The target is a Tat (twin-arginine translocation) pathway signal sequence from Haloferacaceae; such signals direct proteins to a membrane export route that carries them already folded. The binder is a nanobody.

Target sequence: MSSIYSRRNVLRVCGAGLCLGITGLGGCSEVLSSRELGHFVEVFNLMKSTETFVVEVTNRDGERLYRREFRLSGDKGEEGTEAFSGVPARITVTSDRYGTIRRKWPETDCGSNSAGGADLYLTAKGVQVQPDCSTQYLE

Starting binder sequence: QVQLQESGGGLVEAGGSLRLSCLGSGLSVSFFEMGWFRQAPGKEREFVASIGRSGGSTNYADSVKGRFTISRDNAKNTVYLQMSSLKPEDTAVYYCAGFAGNEILVWGQGTQVTVSS

Co-folded model of the target and the binder:
Amino acid sequence: MSSIYSRRNVLRVCGAGLCLGITGLGGCSEVLSSRELGHFVEVFNLMKSTETFVVEVTNRDGERLYRREFRLSGDKGEEGTEAFSGVPARITVTSDRYGTIRRKWPETDCGSNSAGGADLYLTAKGVQVQPDCSTQYLE
Amino acid sequence: QVQLQESGGGLVEAGGSLRLSCLGSGLSVSFFEMGWFRQAPGKEREFVASIGRSGGSTNYADSVKGRFTISRDNAKNTVYLQMSSLKPEDTAVYYCAGFAGNEILVWGQGTQVTVSS
Repeated sequence: MSSIYSRRNVLRVCGAGLCLGITGLGGCSEVLSSRELGHFVEVFNLMKSTETFVVEVTNRDGERLYRREFRLSGDKGEEGTEAFSGVPARITVTSDRYGTIRRKWPETDCGSNSAGGADLYLTAKGVQVQPDCSTQYLE
Repeated sequence: QVQLQESGGGLVEAGGSLRLSCLGSGLSVSFFEMGWFRQAPGKEREFVASIGRSGGSTNYADSVKGRFTISRDNAKNTVYLQMSSLKPEDTAVYYCAGFAGNEILVWGQGTQVTVSS
């Protein structure tokens, strides 16, 4: 019986091609290329009221990269939303409170191990956008 | 209703210590970089200390370095300012604040610290 390594890097490069699944590391997706990092949004409702709003992210050509409707109680947030690919350029937030607000995608240097994301703060004065860096992979 | 509430202020003799707390009330402090500011009578509000969202990055005003320590416990929704070697010039109202980048997004109500000689 061959032993199974628990080291993450070794298992990701396994040349056997057989996925045993015994260790829980047996994802058989031998897409040998590194997994692609994805962009993300996180949203925070700083008002006391429940807010329903849509966040849309588009690239420079106006193509949709991401769209999600959120419903957040006052003082609540949602982190770790699903990652998306492409080159984001603009964020559009639509709600009854604000109508339509457009913001430039916040650029930052996340290094090679993270993708850029955006933290959106809903306030009485408008939507504030700040850059964020995290490691999130596309499905 | 109050989103950030400070406590732990009071009267203390010079050389003494106090620990201030800032409790999020409904608001999660984990959303923010957090900081402490203070305002002495007749003066503008000034920066004291800040701490990053995860707790790893701290900054201090030169006037308090080595004497004050900011910390956070996101599980308790609380930010702390441990003050030691207090001086009369530390007398002020101390405010907790939540911020992102260079913008303060939420202020606390303030707590009075008075240092007697």

Residues are counted along each chain as shown, so binder numbers do not follow an antibody numbering scheme. The structures are modelled, and every effect below is a prediction model's estimate of the interface that no experiment has confirmed. Each step makes one edit to the working design, meaning the best design so far.

The site is a mostly stranded surface of the target. Phe44, Leu46 and Tyr121 give it greasy and aromatic patches, Gln128 and Gln130 offer polar groups, and Glu42, Glu78, Glu79, Asp119 and Asp132 make much of it acidic. In the starting model, the binder's Phe31 and Phe32 in CDR1, Arg53 in CDR2, and Ala100 and Leu105 in CDR3 all meet this surface. Arg53 forms salt bridges with the target's Glu79, Asp119 and Asp132, while framework residue Gln3 hydrogen-bonds to Asp75.

## Step 1: F31D

F31D, in CDR1, is predicted to be deleterious, and the working design stays as it is. Phe31 lies against the target's Phe44, Lys76 and Gly77, and its backbone hydrogen-bonds to Tyr121. With Asp31 the model finds no reliable placement, so the new contacts cannot be read. A likely reason is that a negative charge sits poorly on a surface this rich in acidic residues.

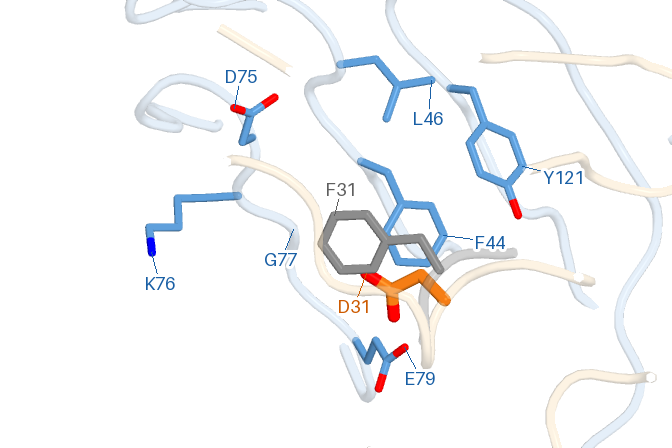
F31D laid onto the earlier pose, with the old side chain in gray, the new one in orange, and the target's Phe44, Lys76, Gly77 and Tyr121 among the residues in blue. Here and below, any dashes link polar atoms that lie close in one sampled model; the text counts only contacts that most of the models share.

## Step 2: E33S

Also in CDR1, E33S is predicted to be beneficial, and Ser33 enters the working design. Glu33 has no lasting contact with the target, whereas Ser33 hydrogen-bonds to Gln130. Elsewhere, Arg53 now also lies against Phe44 and Asp119, and Gln3 loses its bond to Asp75. The gain may come from swapping an idle negative charge for a small polar group that suits glutamine.

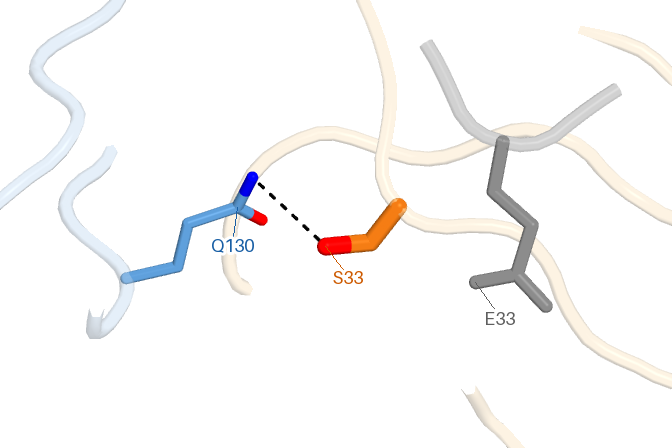
E33S beside the target's Gln130.

## Step 3: A100T

The edit A100T, in CDR3, is expected to reduce affinity greatly, so Ala100 stays. Ala100 rests against the target's Tyr121. Once threonine replaces it, the modelled complex loses its dependable arrangement. Threonine is larger and more polar than alanine, and this spot against the tyrosine ring may have little room for either change.

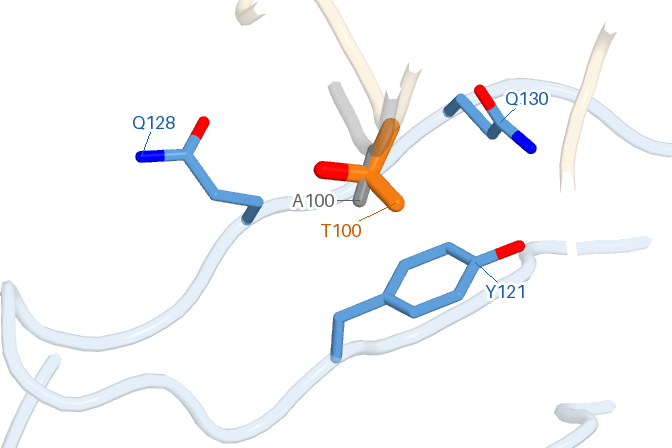
A100T near the target's Tyr121, Gln128 and Gln130.

## Step 4: G101N

One residue along CDR3, G101N is predicted to be strongly deleterious and is not carried forward. Gly101 has no side chain, and its contact is a backbone hydrogen bond to the target's Gln130. With Asn101 the model cannot place the binder with confidence. Perhaps the added side chain crowds a stretch where the backbone has to come close.

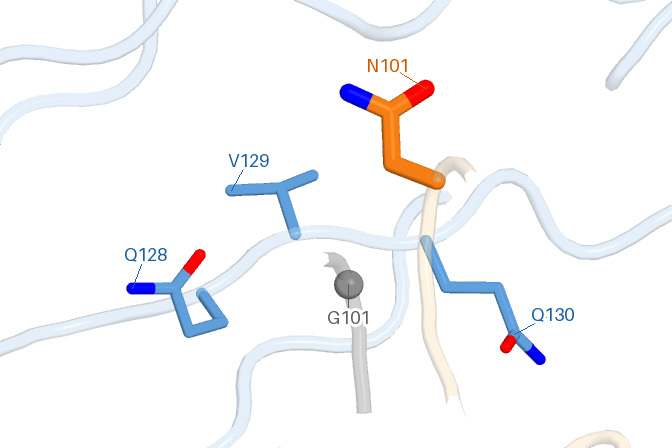
G101N near the target's Gln128, Val129 and Gln130.

## Step 5: N102G

N102G, again in CDR3, is expected to reduce affinity by a wide margin, and Asn102 remains. The contacts do not explain this: Asn102 has no steady contact with the target in the working design, yet the glycine variant yields no trustworthy pose. Glycine makes a chain more flexible, so a looser loop is one possibility.

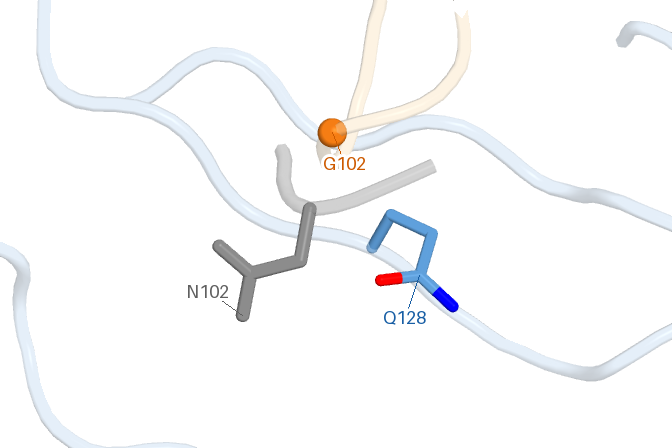
N102G near the target's Gln128.

## Step 6: R53N

In CDR2, R53N is predicted to be highly deleterious; the working design keeps its arginine. Arg53 forms salt bridges with the target's Asp119 and Asp132 and lies against Phe44 and Asp119. Asn53 leaves the model without a firm binding arrangement. Asparagine is polar but uncharged, so it cannot replace those salt bridges, which probably accounts for much of the loss.

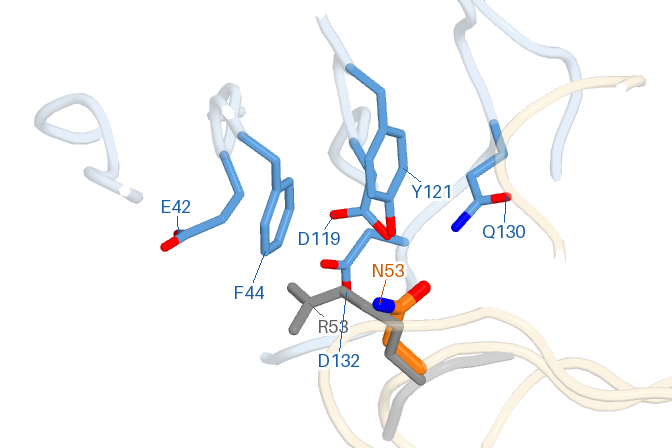
R53N laid onto the earlier pose, with the target's Glu42, Phe44, Asp119 and Asp132 among the residues drawn.

## Step 7: G52V

The neighbouring edit, G52V, is expected to enhance affinity by a large margin, and Val52 joins the working design. Gly52 makes no steady contact, while Val52 sits against the target's Asp132. Ser54 gains more: its backbone and side chain both hydrogen-bond to Asp132, and its side chain also reaches the backbone of Cys133. Valine may simply fill space that glycine leaves empty.

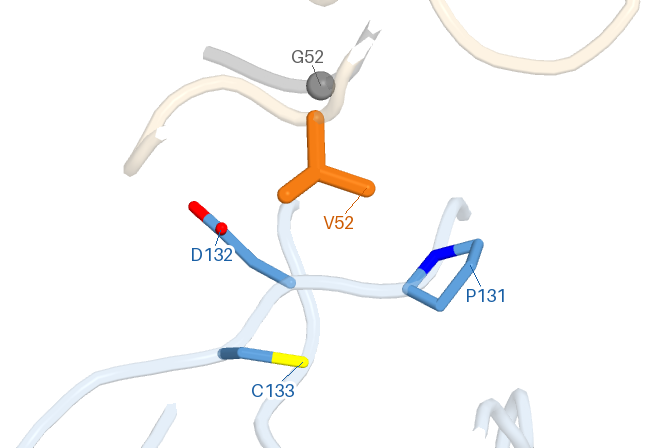
G52V beside the target's Pro131, Asp132 and Cys133.

## Step 8: V52K

At the same CDR2 position, V52K is predicted to be severely deleterious, so Val52 stays. The binder shifts on the target, and Lys52 finds no lasting contact, despite the acidic Asp132 that valine touches. Also lost are the backbone bonds from Ser54 to Asp132 and from Asn102 to Gln128, and the bond from Ser57 to Thr108. A long, charged chain seems a poor substitute for compact valine here.

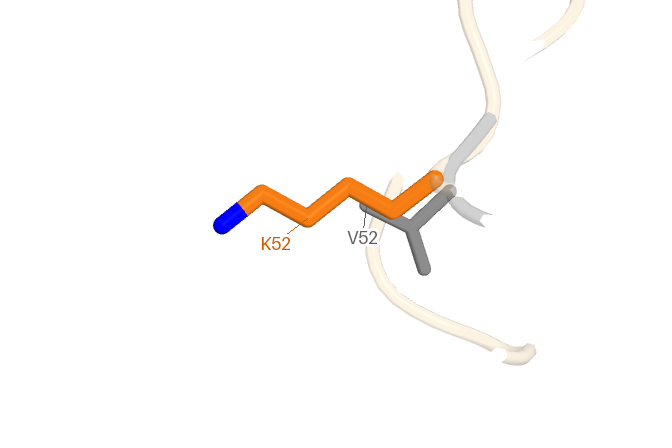
V52K, with the old binder laid onto the new pose and no target residue close enough to be drawn.

## Step 9: G101M

Back in CDR3, G101M is expected to reduce affinity sharply and is set aside. The working design relies on the backbone bond from Gly101 to the target's Gln130, and with Met101 no credible pose emerges. Methionine is greasy where the asparagine of step 4 is polar, so the shared problem may be having a sizeable side chain at all.

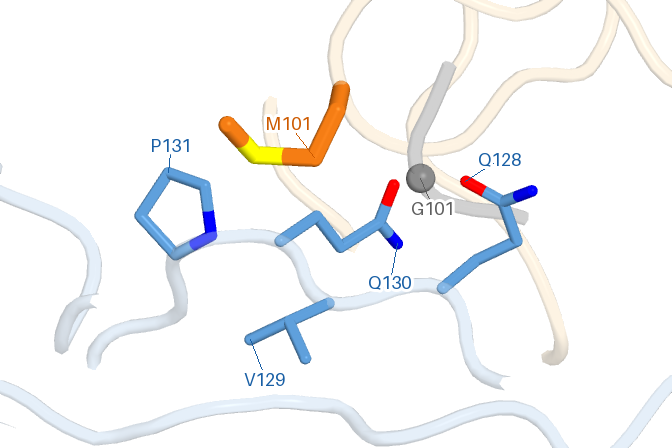
G101M near the target's Gln128, Val129, Gln130 and Pro131.

## Step 10: F99V

F99V, at the start of the same CDR3 stretch, is predicted to be neutral, and the working design keeps Phe99. Both the phenylalanine and the valine only graze the target's Tyr121 and Gln130. With so little contact to begin with, the smaller side chain probably has little to lose.

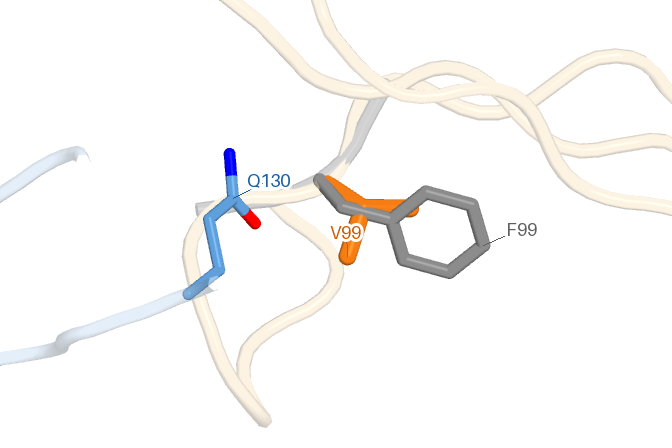
F99V near the target's Gln130.

## Step 11: V52H

V52H returns to CDR2 and is predicted to be deleterious, leaving Val52 in place. On its own, His52 looks well connected: it hydrogen-bonds to the target's Asp119 and to the backbone of Pro131, and still touches Asp132. Yet all three Ser54 hydrogen bonds, to Asp132 and Cys133, disappear. The new polar contacts apparently do not make up for that loss.

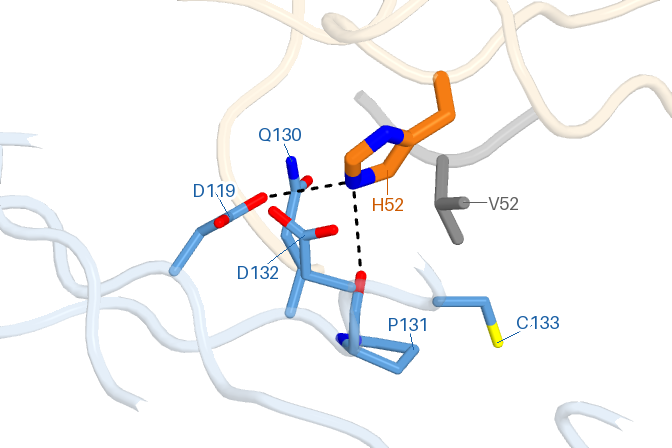
V52H with the target's Asp119, Pro131, Asp132 and Cys133 among the residues drawn.

## Step 12: L105K

Late in CDR3, L105K is expected to reduce affinity heavily, so Leu105 is retained. Either side chain makes only light contact with the target's Leu46. The visible losses are nearby: the backbone bond from Asn102 to Gln128, and Glu103's hydrogen bond to Thr123 and its contact with Gln128. A charged lysine is a poor match for greasy Leu46, which may be what unsettles the loop.

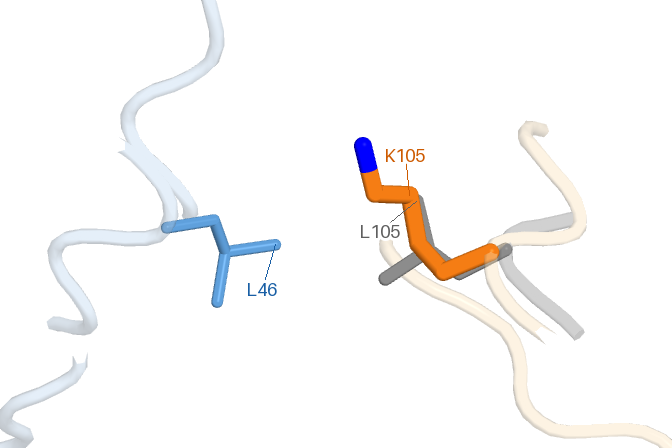
L105K beside the target's Leu46.

## Step 13: S54W

S54W, in CDR2, is predicted to be neutral and is not adopted. Ser54's hydrogen bonds to the target's Asp132 and Cys133 give way to broad contact between Trp54 and Pro131, Asp132 and Cys133. Ala100 gains contact with Gln130, and Leu105 with Leu46 and Tyr121. In return, Val52 leaves Asp132, and the bonds from Ser57 to Thr108 and from the Asn102 backbone to Gln128 are lost. Gains and losses seem to cancel.

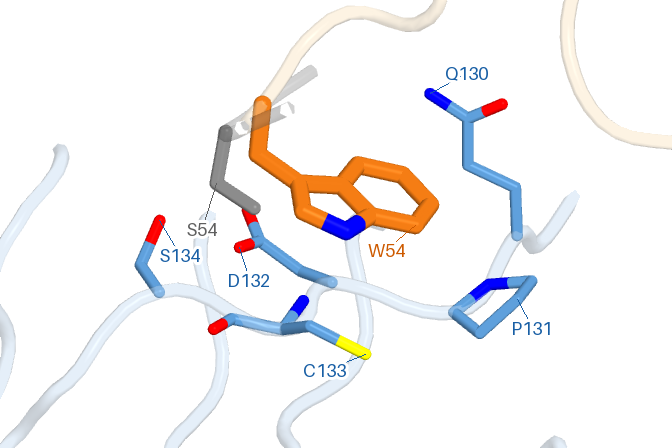
S54W with the target's Pro131, Asp132 and Cys133 among the residues drawn.

## Step 14: F32V

In CDR1, F32V is predicted to make next to no difference, and Phe32 stays. Phe32 lies against the target's Leu46 and Tyr121, while the smaller Val32 only brushes Tyr121 and Gln130. Meanwhile the binder's Leu105 settles against Leu46, which may compensate for the lost aromatic contact.

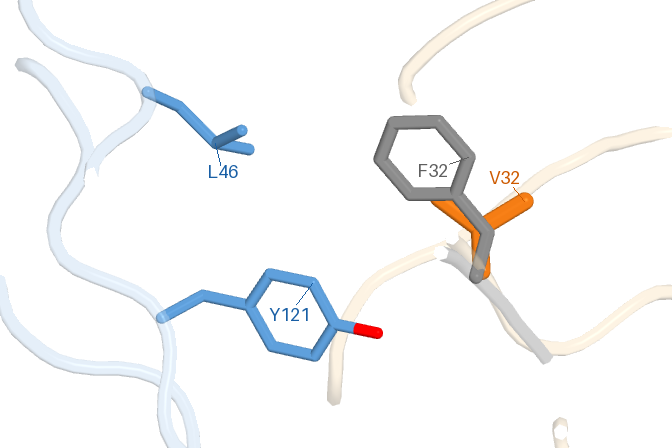
F32V near the target's Leu46 and Tyr121.

## Step 15: F31K

F31K revisits the first position tried and is predicted to be beneficial, so Lys31 enters the working design. Lys31 still lies against the target's Phe44, and its backbone keeps the bond to Tyr121, though contact with Lys76 goes. Arg53 now touches Glu42 without the salt bridge it had there. Lysine forms no salt bridge of its own in the model, but its positive charge plausibly suits the acidic surroundings, where aspartate fared poorly.

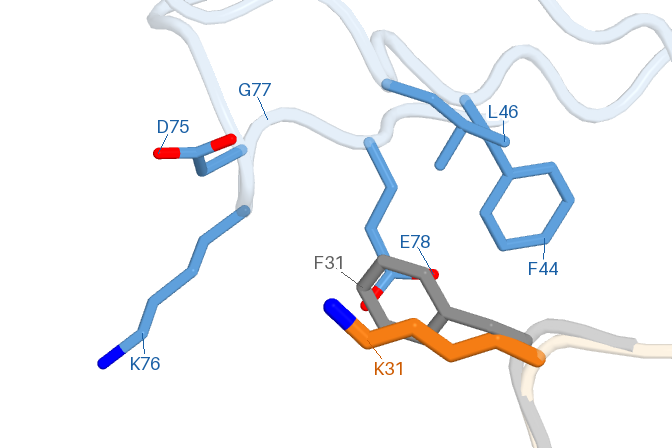
F31K with the target's Phe44, Lys76, Gly77 and Glu78 among the residues drawn.

## Step 16: R53A

R53A, in CDR2, is expected to reduce affinity drastically, and Arg53 stays. The arginine touches the target's Glu42, Phe44 and Asp119 and forms salt bridges with Asp119 and Asp132. Ala53 leaves no pose the model can support. Like asparagine in step 6, alanine has no positive charge to offer these acids.

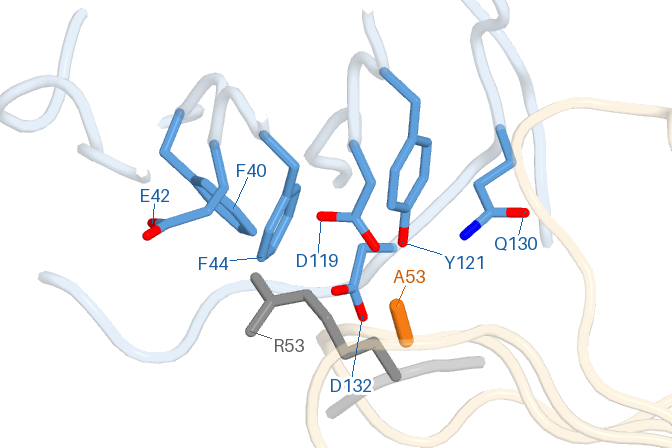
R53A laid onto the earlier pose, with the target's Glu42, Phe44, Asp119 and Asp132 among the residues drawn.

## Step 17: N59H

At the far end of CDR2, N59H is predicted to be neutral, and Asn59 is kept. Neither side chain holds a steady contact with the target, which fits the flat result. The one recorded change is that Glu103 no longer touches the target's Lys125.

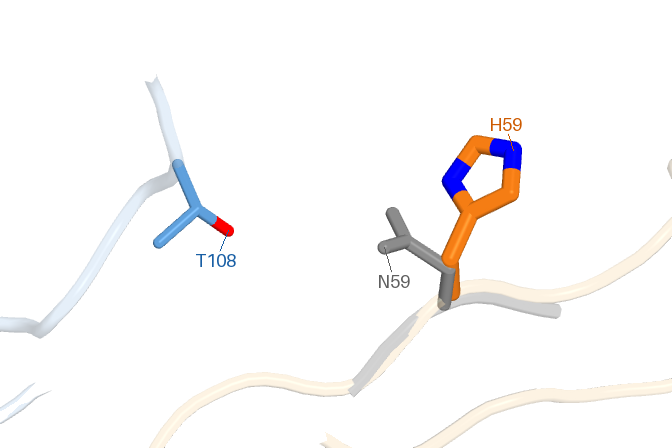
N59H near the target's Thr108.

## Step 18: V52S

V52S, in CDR2, is predicted to be profoundly deleterious, so Val52 remains. Ser52 trades valine's contact with the target's Asp132 for a hydrogen bond to the same residue. Ser57 loses its contact with Thr108 and its bond to the backbone of Asp109. Valine's greasy bulk appears to matter more here than another polar contact.

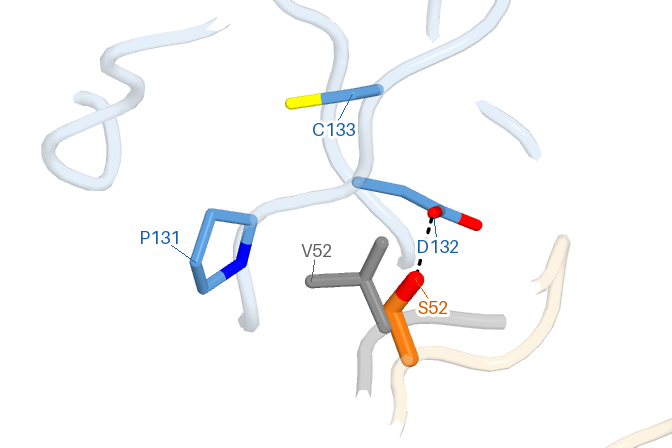
V52S beside the target's Pro131, Asp132 and Cys133.

## The final design

The best design is the working design left after step 18. It carries E33S + G52V + F31K and is predicted to be far better than the start, with a confidently modelled interface.

Final binder sequence: QVQLQESGGGLVEAGGSLRLSCLGSGLSVSKFSMGWFRQAPGKEREFVASIVRSGGSTNYADSVKGRFTISRDNAKNTVYLQMSSLKPEDTAVYYCAGFAGNEILVWGQGTQVTVSS

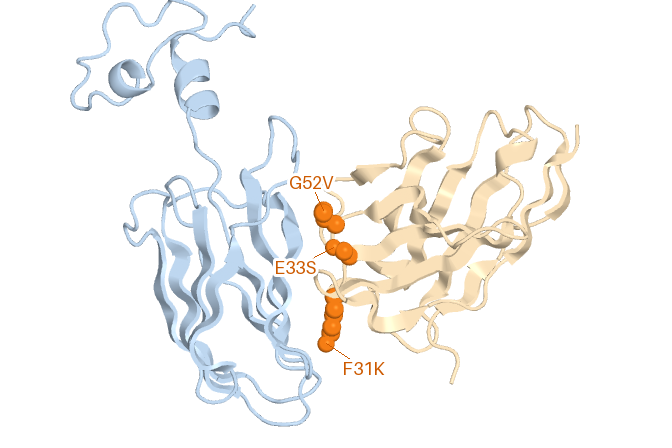
The whole final complex, with the target in pale blue, the binder in pale orange, and the side chains of Lys31, Ser33 and Val52 as orange spheres.

## What this target wants from a binder

The predictions favor a positive charge facing the target's acids. Arg53 is the clearest case, since both uncharged replacements fail badly beside Asp119 and Asp132. At position 31, lysine is preferred to phenylalanine and aspartate is worst, so a negative charge is best avoided there.

Position 52 favors a compact, greasy side chain. Valine outranks glycine, lysine, histidine and serine, even though histidine and serine form hydrogen bonds of their own. Position 33 favors a small polar residue that can meet Gln130, at least over glutamate.

In CDR3, the predictions favor keeping Ala100 small against Tyr121, leaving Gly101 without a side chain, and keeping Leu105 greasy near Leu46. Asn102 is also better kept than changed to glycine, though the reason is unclear. Positions 32, 54, 59 and 99 each tolerate the single edit tried, which does not show that they would tolerate others.